Engineer: The site on the CheY-P phosphatase CheX from Sporomusaceae combines an exposed strand edge, hydrophobic side chains and scattered charges. How does a minibinder satisfy all of these at once?

The target: MDVKLINPFVDAVAAVMPQLGFAQISRGGLSAGDQYVTSKGLTVVVGVTNALTGSIAYNMTEDTARKIASTMMMGMPVAALDDMAQSAISEMVNMVTSNAVTSLGKMGVVVKLLPPGLVVGDNSKIKVSESKFLAIEIMVDSERLELNFGLGT

The starting binder: DDDDEEEVEFFKESLQLIIDYIETELTREYGLDEELDIIVEFGGKIKELKNLRELINKLKDIKDNVTEDNIEDYKDMRITIDDFKIYLKKQQ

This is the structural model for those sequences.
């Protein structure tokens, strides 16, 4: 795992989330995990191929997912993680990941993205690495967005 | 006993990833000798450090000295750098 891969994604969240109606983006924490992420409510997994191989898992609580979807829909109430809410979160993930991939390309790291997979619910174990992985928690206003990096060469 | 050796190896590998992140990515935001509020908690103890240089040196020392006999003192280690938190995820 190359730790230089993390900041392009942190920067991508900071660039994209203001476009979606959020104001304050900062780093909240770093952790190391063993193979699996425990889902917190909604997890979006993006597969990566070519110069890097593996996945990035965006993990958040249901309440955070509902808040993000609501904000993207101009403040419309979101009472559940229905198809519309899940589609909104998938779009946010696509925007962030695409921004980060562009930055990686400028660093000489050219990757290809696979369609995202969604895991709804908590306490599911989602494999992101064959070994250790890093996770960065990003504060998006009062919400917590966890990015889990199971990437290698 | 084989499980204990693997646990120490996983801890060392995880700690190395954390050291690498601090050395290459956090130092882009903070100078090595920049005064910061750094707290390292482990084994029921609290250690206060002044900057990233001291933190890096402390973590390298922990990595070099962790064994099957003392790993329980370090598994729940938590690091706070101002508002930024670093820890090892628990397995359930």
């Amino acid at each position: 795992m190359d730790v230089k891969l993390i900041n392009p994604f942190v920067d991508a969240v900071a660039a994209v989330m203001p476009q979606l109606g959020f104001a304050q983006i900062s780093r909240g924490g770093l952790s190391a995990g063993d193979q699996y992420v425990t889902s917190k409510g909604l997890t979006v997994v993006v597969g990566v191929t070519n110069a890097l191989t593996g996945s990035i898992a965006y993990n958040m609580t249901e309440d955070t997912a509902r808040k993000i979807a609501s904000t993207m829909m101009m403040g419309m109430p979101v009472a559940a993680l229905d198809d519309m809410a899940q589609s909104a979160i998938s779009e946010m993930v696509n925007m962030v990941t695409s921004n980060a991939v562009t930055s990686l390309g400028k660093m000489g790291v050219v990757v290809k993205l696979l369609p995202p997979g969604l895991v709804v619910g908590d306490n599911s174990k989602i494999k992101v690495s064959e070994s250790k992985f890093l996770a960065i928690e990003i504060m998006v206003d009062s919400e917590r967005l966890e990015l889990n990096f199971g990437l290698g060469t | 006993d084989d499980d204990d050796e693997e646990e120490v190896e996983f801890f060392k590998e995880s700690l190395q990833l954390i050291i690498d992140y601090i050395e290459t990515e956090l130092t882009r935001e903070y100078g090595l000798d920049e005064e910061l509020d750094i707290i390292v908690e482990f084994g029921g103890k609290i250690k206060e450090l002044k900057n990233l240089r001291e933190l890096i040196n402390k973590l390298k020392d922990i990595k070099d000295n962790v064994t099957e006999d003392n790993i329980e003192d370090y598994k729940d280690m938590r690091i706070t750098i101002d508002d930024f938190k670093i820890y090892l995820k628990k397995q359930q």

Analyst: The structures and binding effects here are computed, not measured, and may be mistaken. Initially, binder strand 4 pairs with the target's backbone at G28, L30 and A32. Binder helix 1 lies across the target's V3, L134 and K132.

Engineer: What comes of editing the binder from Y to W at position 21 and K to D at position 89?

Analyst: A large predicted loss. W21 keeps the packing but loses tyrosine's hydrogen bond to target R27. D89 gives up lysine's salt bridge to target E146 and only grazes the strand. Either edit could be responsible.

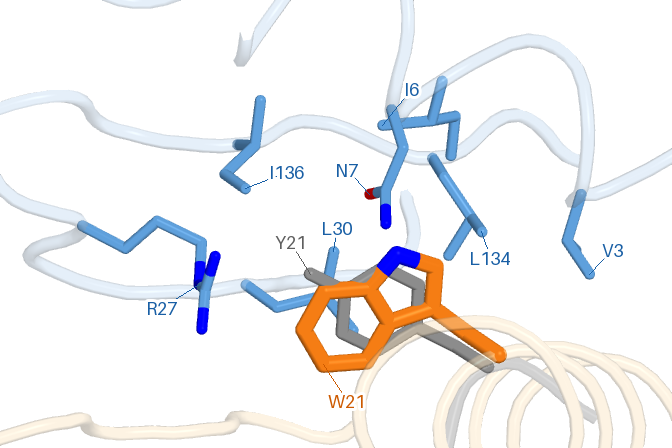
Y to W at position 21 near target V3, I6, R27 and L30, with the old side chain gray, the new orange and target residues blue. Dashes in these pictures mark polar contacts in a single prediction; the text follows the consensus of the predictions, so the two can differ.

Engineer: And F to Y at position 10, with K to R at position 89?

Analyst: Predicted binding is essentially unchanged, so the start remains the running best. Y10 meets target D34 and K132 as phenylalanine does. R89 preserves the E146 salt bridge and adds a hydrogen bond to target S31.

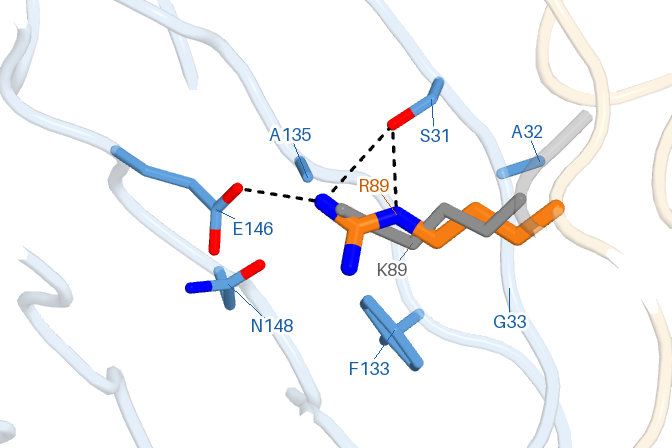
K to R at position 89, with target S31, F133 and E146.

Engineer: What about E to Q at position 25, in helix 1?

Analyst: That variant is predicted to bind more weakly. Glutamine retains the hydrogen bond to target N7 but stops packing against N7 and K4. Removing a negative charge near that lysine may also matter.

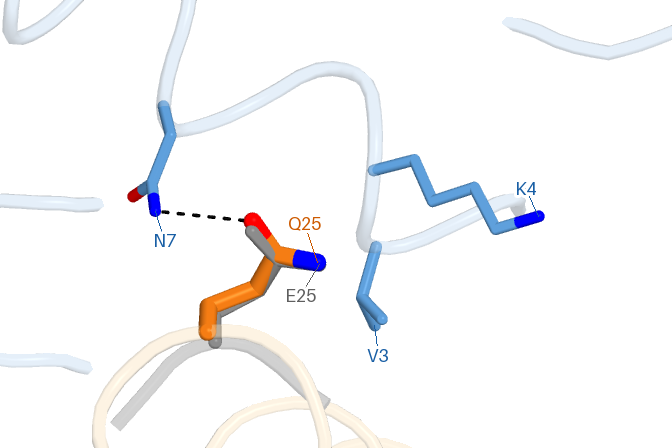
E to Q at position 25, with target V3, K4 and N7.

Engineer: D to Y at position 20?

Analyst: It is predicted to bind worse. Both side chains touch only target V3, so the ring finds no new partner. The contacts do not explain the loss.

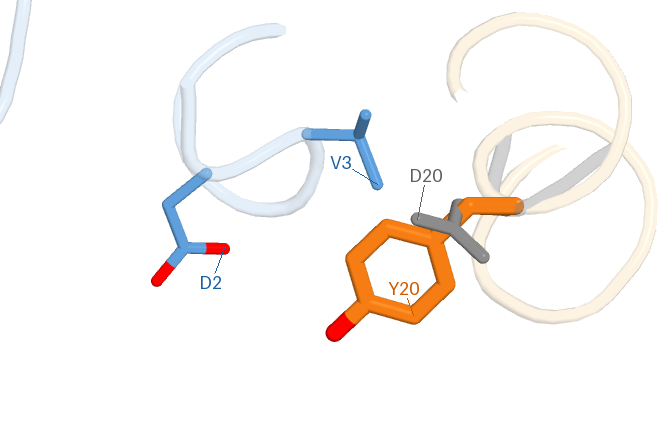
D to Y at position 20, beside target D2 and V3.

Engineer: How does E to W at position 13 fare?

Analyst: The predicted loss is large. Tryptophan reaches beyond target K132 to A32 and F133, but binder Y87 loses its backbone hydrogen bond to A32. The bulk may disturb strand pairing, and the acid beside K132 is gone too.

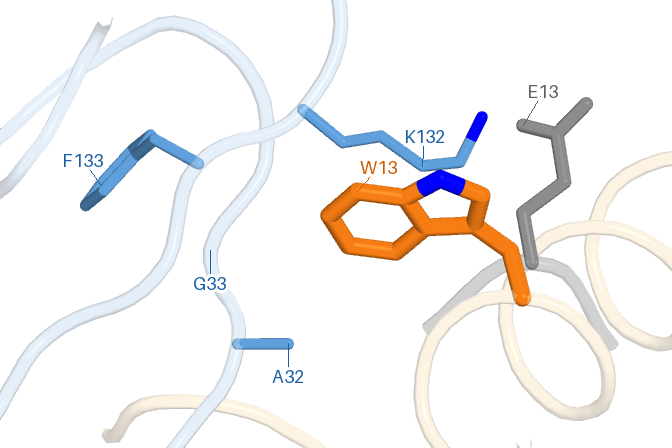
E to W at position 13, among target A32, K132 and F133.

Engineer: Suppose position 25 goes from E to D.

Analyst: A predicted loss. The shorter acid forms a salt bridge with target R27 but loses the N7 hydrogen bond and the packing on V3 and K4. With the glutamine result, this suggests that both reach and charge matter.

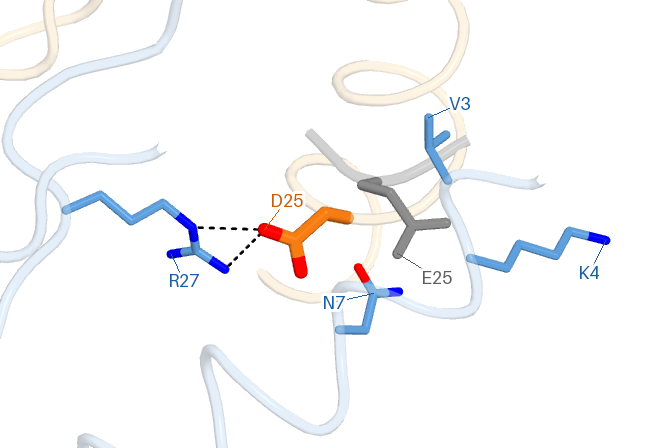
E to D at position 25, with target V3, K4, N7 and R27.

Engineer: Y to L at position 87, in strand 4?

Analyst: This is predicted to bind far worse. Tyrosine packs against target S31 while its backbone bonds to L30 and A32. Leucine holds no lasting contact, and the binder shifts. The side chain probably helps seat the strand.

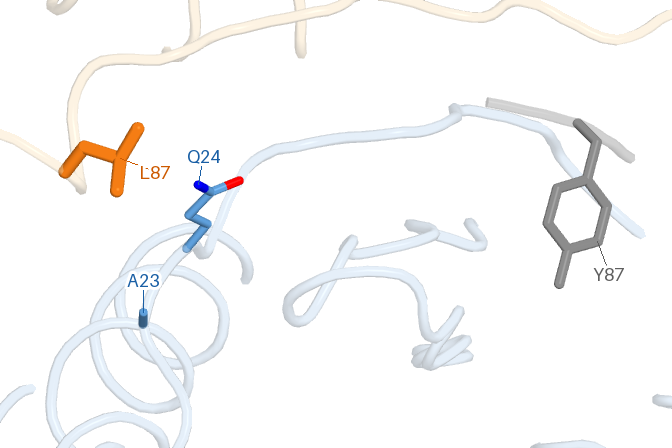
Y to L at position 87 near target A23 and Q24, with the old binder overlaid on the new pose.

Engineer: And E to R at position 13?

Analyst: Much weaker binding is predicted. Glutamate rests against target K132, whereas arginine finds no stable partner, perhaps because the positive charges repel. Both replacements here remove the acid, a plausible shared cause.

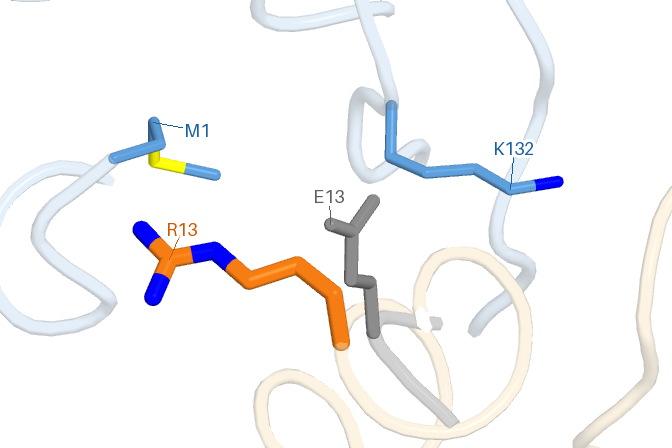
E to R at position 13, with target M1 and K132.

Engineer: What does K to L at position 89 do?

Analyst: It brings a large predicted loss. Leucine merely brushes target A32, losing the backbone bond there, the F133 packing and the E146 salt bridge. This loop position seems to need a long, positive side chain.

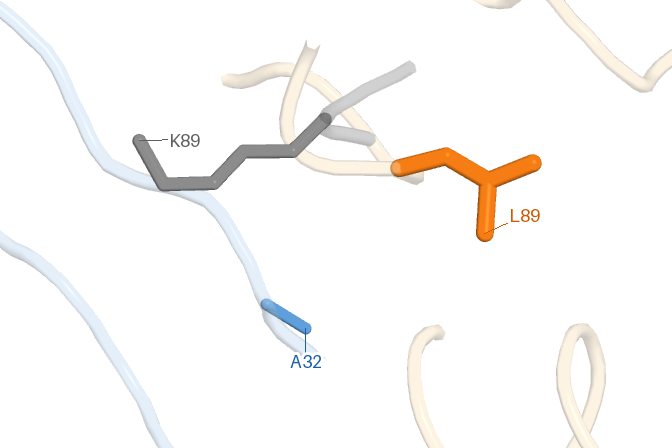
K to L at position 89 near target A32, with the old binder overlaid on the new pose.

Engineer: Take F to W at position 84 with K to P at position 85.

Analyst: The pair is predicted to bind far more weakly. The binder shifts, W84 moves from target G28, G29 and L30 toward V10 and S26, and position 85 loses its backbone bonds to G28 and L30. Proline lacks the amide hydrogen for such pairing, though tryptophan may share the blame.

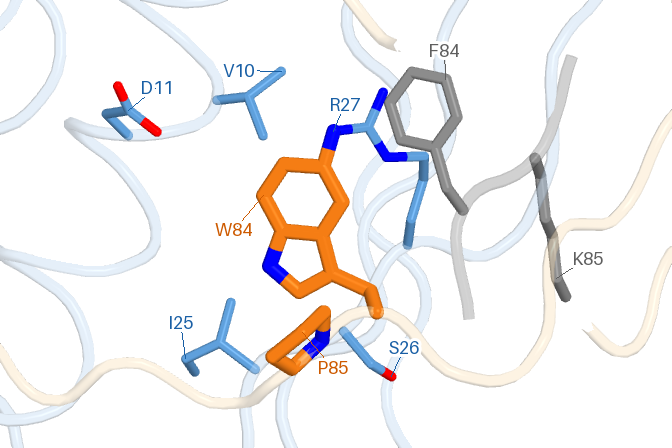
F to W at position 84 and K to P at position 85 near target V10, I25, S26 and R27, with the old binder overlaid on the new pose.

Engineer: I to F at position 81, in strand 3?

Analyst: A predicted gain, and this variant becomes the running best. Neither residue has a lasting target contact. Elsewhere, binder I18 now packs against target L30 and A32, and binder L17 trades L134 for K132. The ring may act indirectly, adjusting how helix 1 sits.

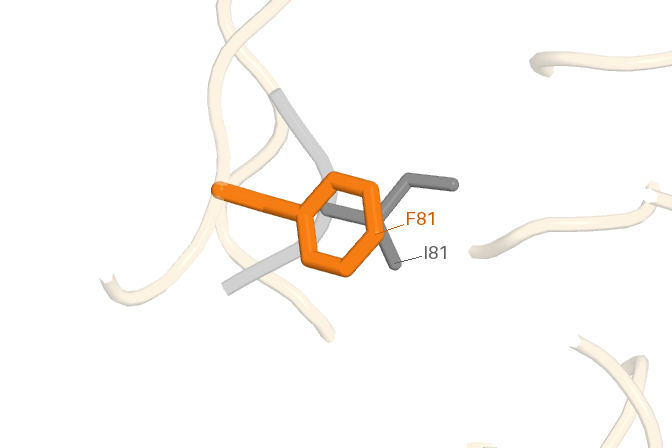
I to F at position 81, with no target residue close enough to draw.

Engineer: With F81 carried forward, what about Y to K at position 87?

Analyst: It is predicted to bind worse than the running best. Lysine keeps the backbone bond to target L30 but loses the A32 bond and S31 packing, which binder K90 takes over. As with leucine, the aromatic ring appears to be missed.

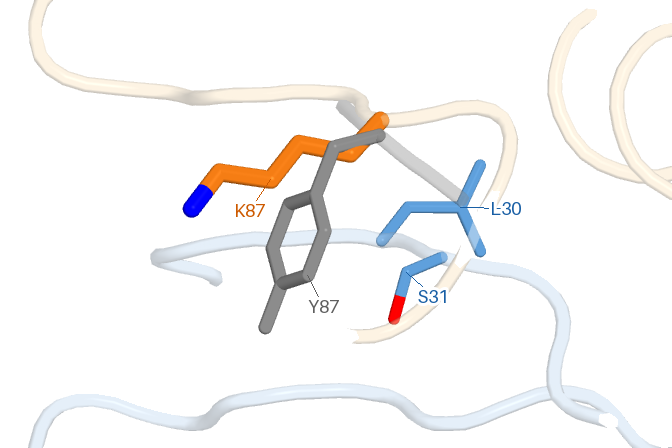
Y to K at position 87, with target L30 and S31.

Engineer: F to Q at position 10, together with K to R at position 89?

Analyst: This variant is predicted to bind more tightly and becomes the running best. Where phenylalanine only packs, Q10 hydrogen-bonds to target K132, as does binder S14, although E13 loses a salt bridge to it. R89 again adds the S31 bond. Arginine's earlier pairing was neutral, which hints at glutamine, but neither edit is isolated.

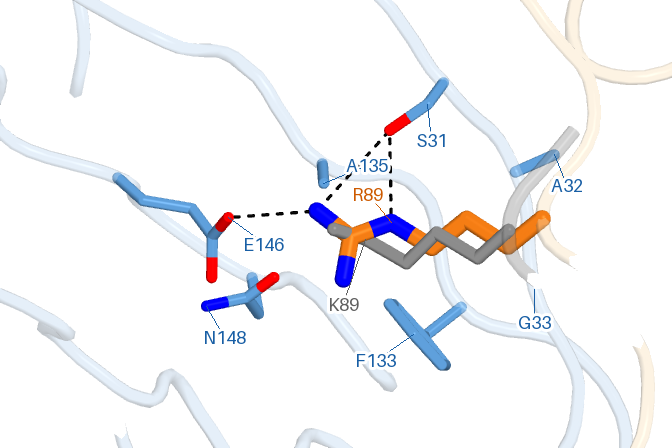
K to R at position 89, with target S31, A32, F133 and E146.

Engineer: From there, Q back to F at position 10, plus K to I at position 85?

Analyst: The result is a predicted loss. F10 touches target D34, and the hydrogen bonds from binder positions 10 and 14 to K132 disappear. I85 keeps the strand pairing. That points toward position 10 without clearing isoleucine.

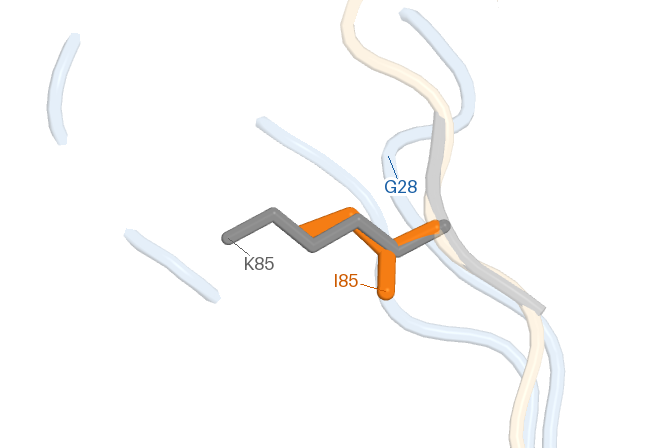
K to I at position 85, beside target G28.

Engineer: E to K at position 48 and N to T at position 70?

Analyst: Predicted binding holds about level, and neither edit is kept. These positions, in strand 2 and a loop, have no persistent target contact before or after.

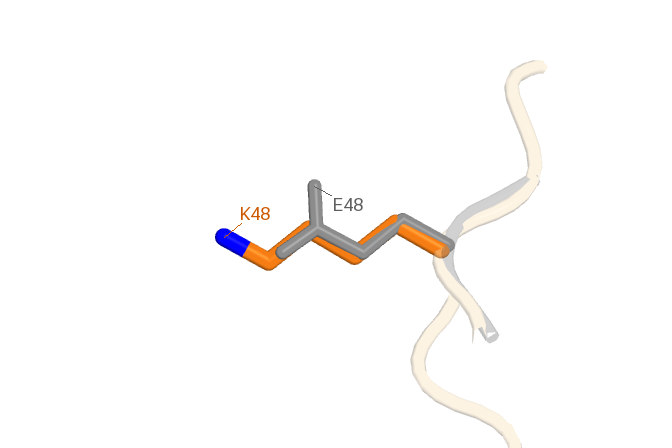
E to K at position 48, with no target residue within drawing range.

Engineer: L to N at position 17?

Analyst: That is predicted to bind much worse. Leucine packs against target M1 and K132, while asparagine touches only L134. A small polar amide is probably a poor match for these hydrocarbon surfaces.

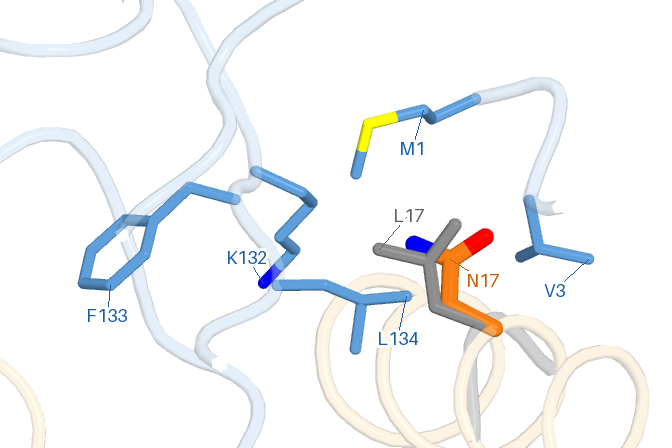
L to N at position 17, among target M1, K132 and L134.

Engineer: And E to K at position 9?

Analyst: No appreciable predicted change, so the running best stays. Neither residue engages the target steadily, which may be why the charge reversal is tolerated, although binder Q10 and E13 lose packing against target K132.

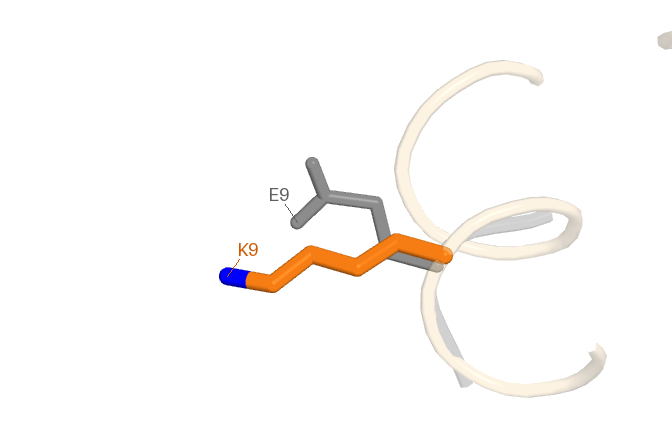
E to K at position 9, with no target residue near enough to show.

Engineer: Which design is best overall?

Analyst: The one carrying F to Q at position 10, I to F at position 81 and K to R at position 89, a large predicted gain over the start.

Its sequence: DDDDEEEVEQFKESLQLIIDYIETELTREYGLDEELDIIVEFGGKIKELKNLRELINKLKDIKDNVTEDNIEDYKDMRITFDDFKIYLRKQQ

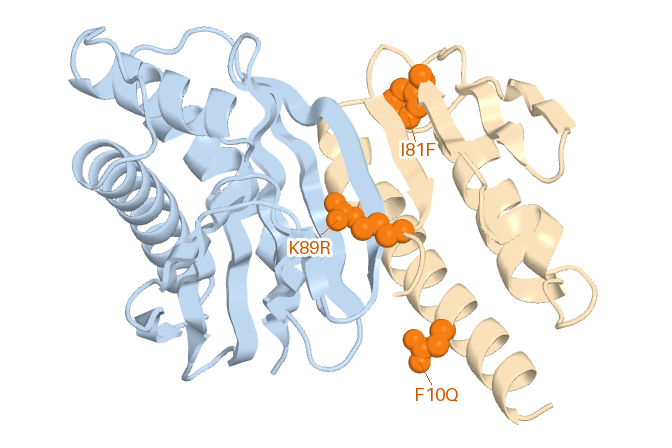
The final complex, with the target pale blue, the binder pale orange and side chains that differ from the start as orange spheres.

Engineer: So what does this target want from a binder?

Analyst: The predictions favor an intact strand pairing with target G28, L30 and A32, supported by aromatic binder residues F84 and Y87, then lysine or arginine at position 89 to reach target E146. On helix 1, they favor hydrophobic L17, glutamate at positions 13 and 25, and probably glutamine at position 10 to bond with target K132. Behind the interface, F81 appears to help.

They disfavor tryptophan or arginine at position 13, tyrosine at 20, a small polar residue at 17, a shortened or neutral residue at 25, and losing the ring at 87 or the positive charge at 89. Proline in the pairing strand is suspect too.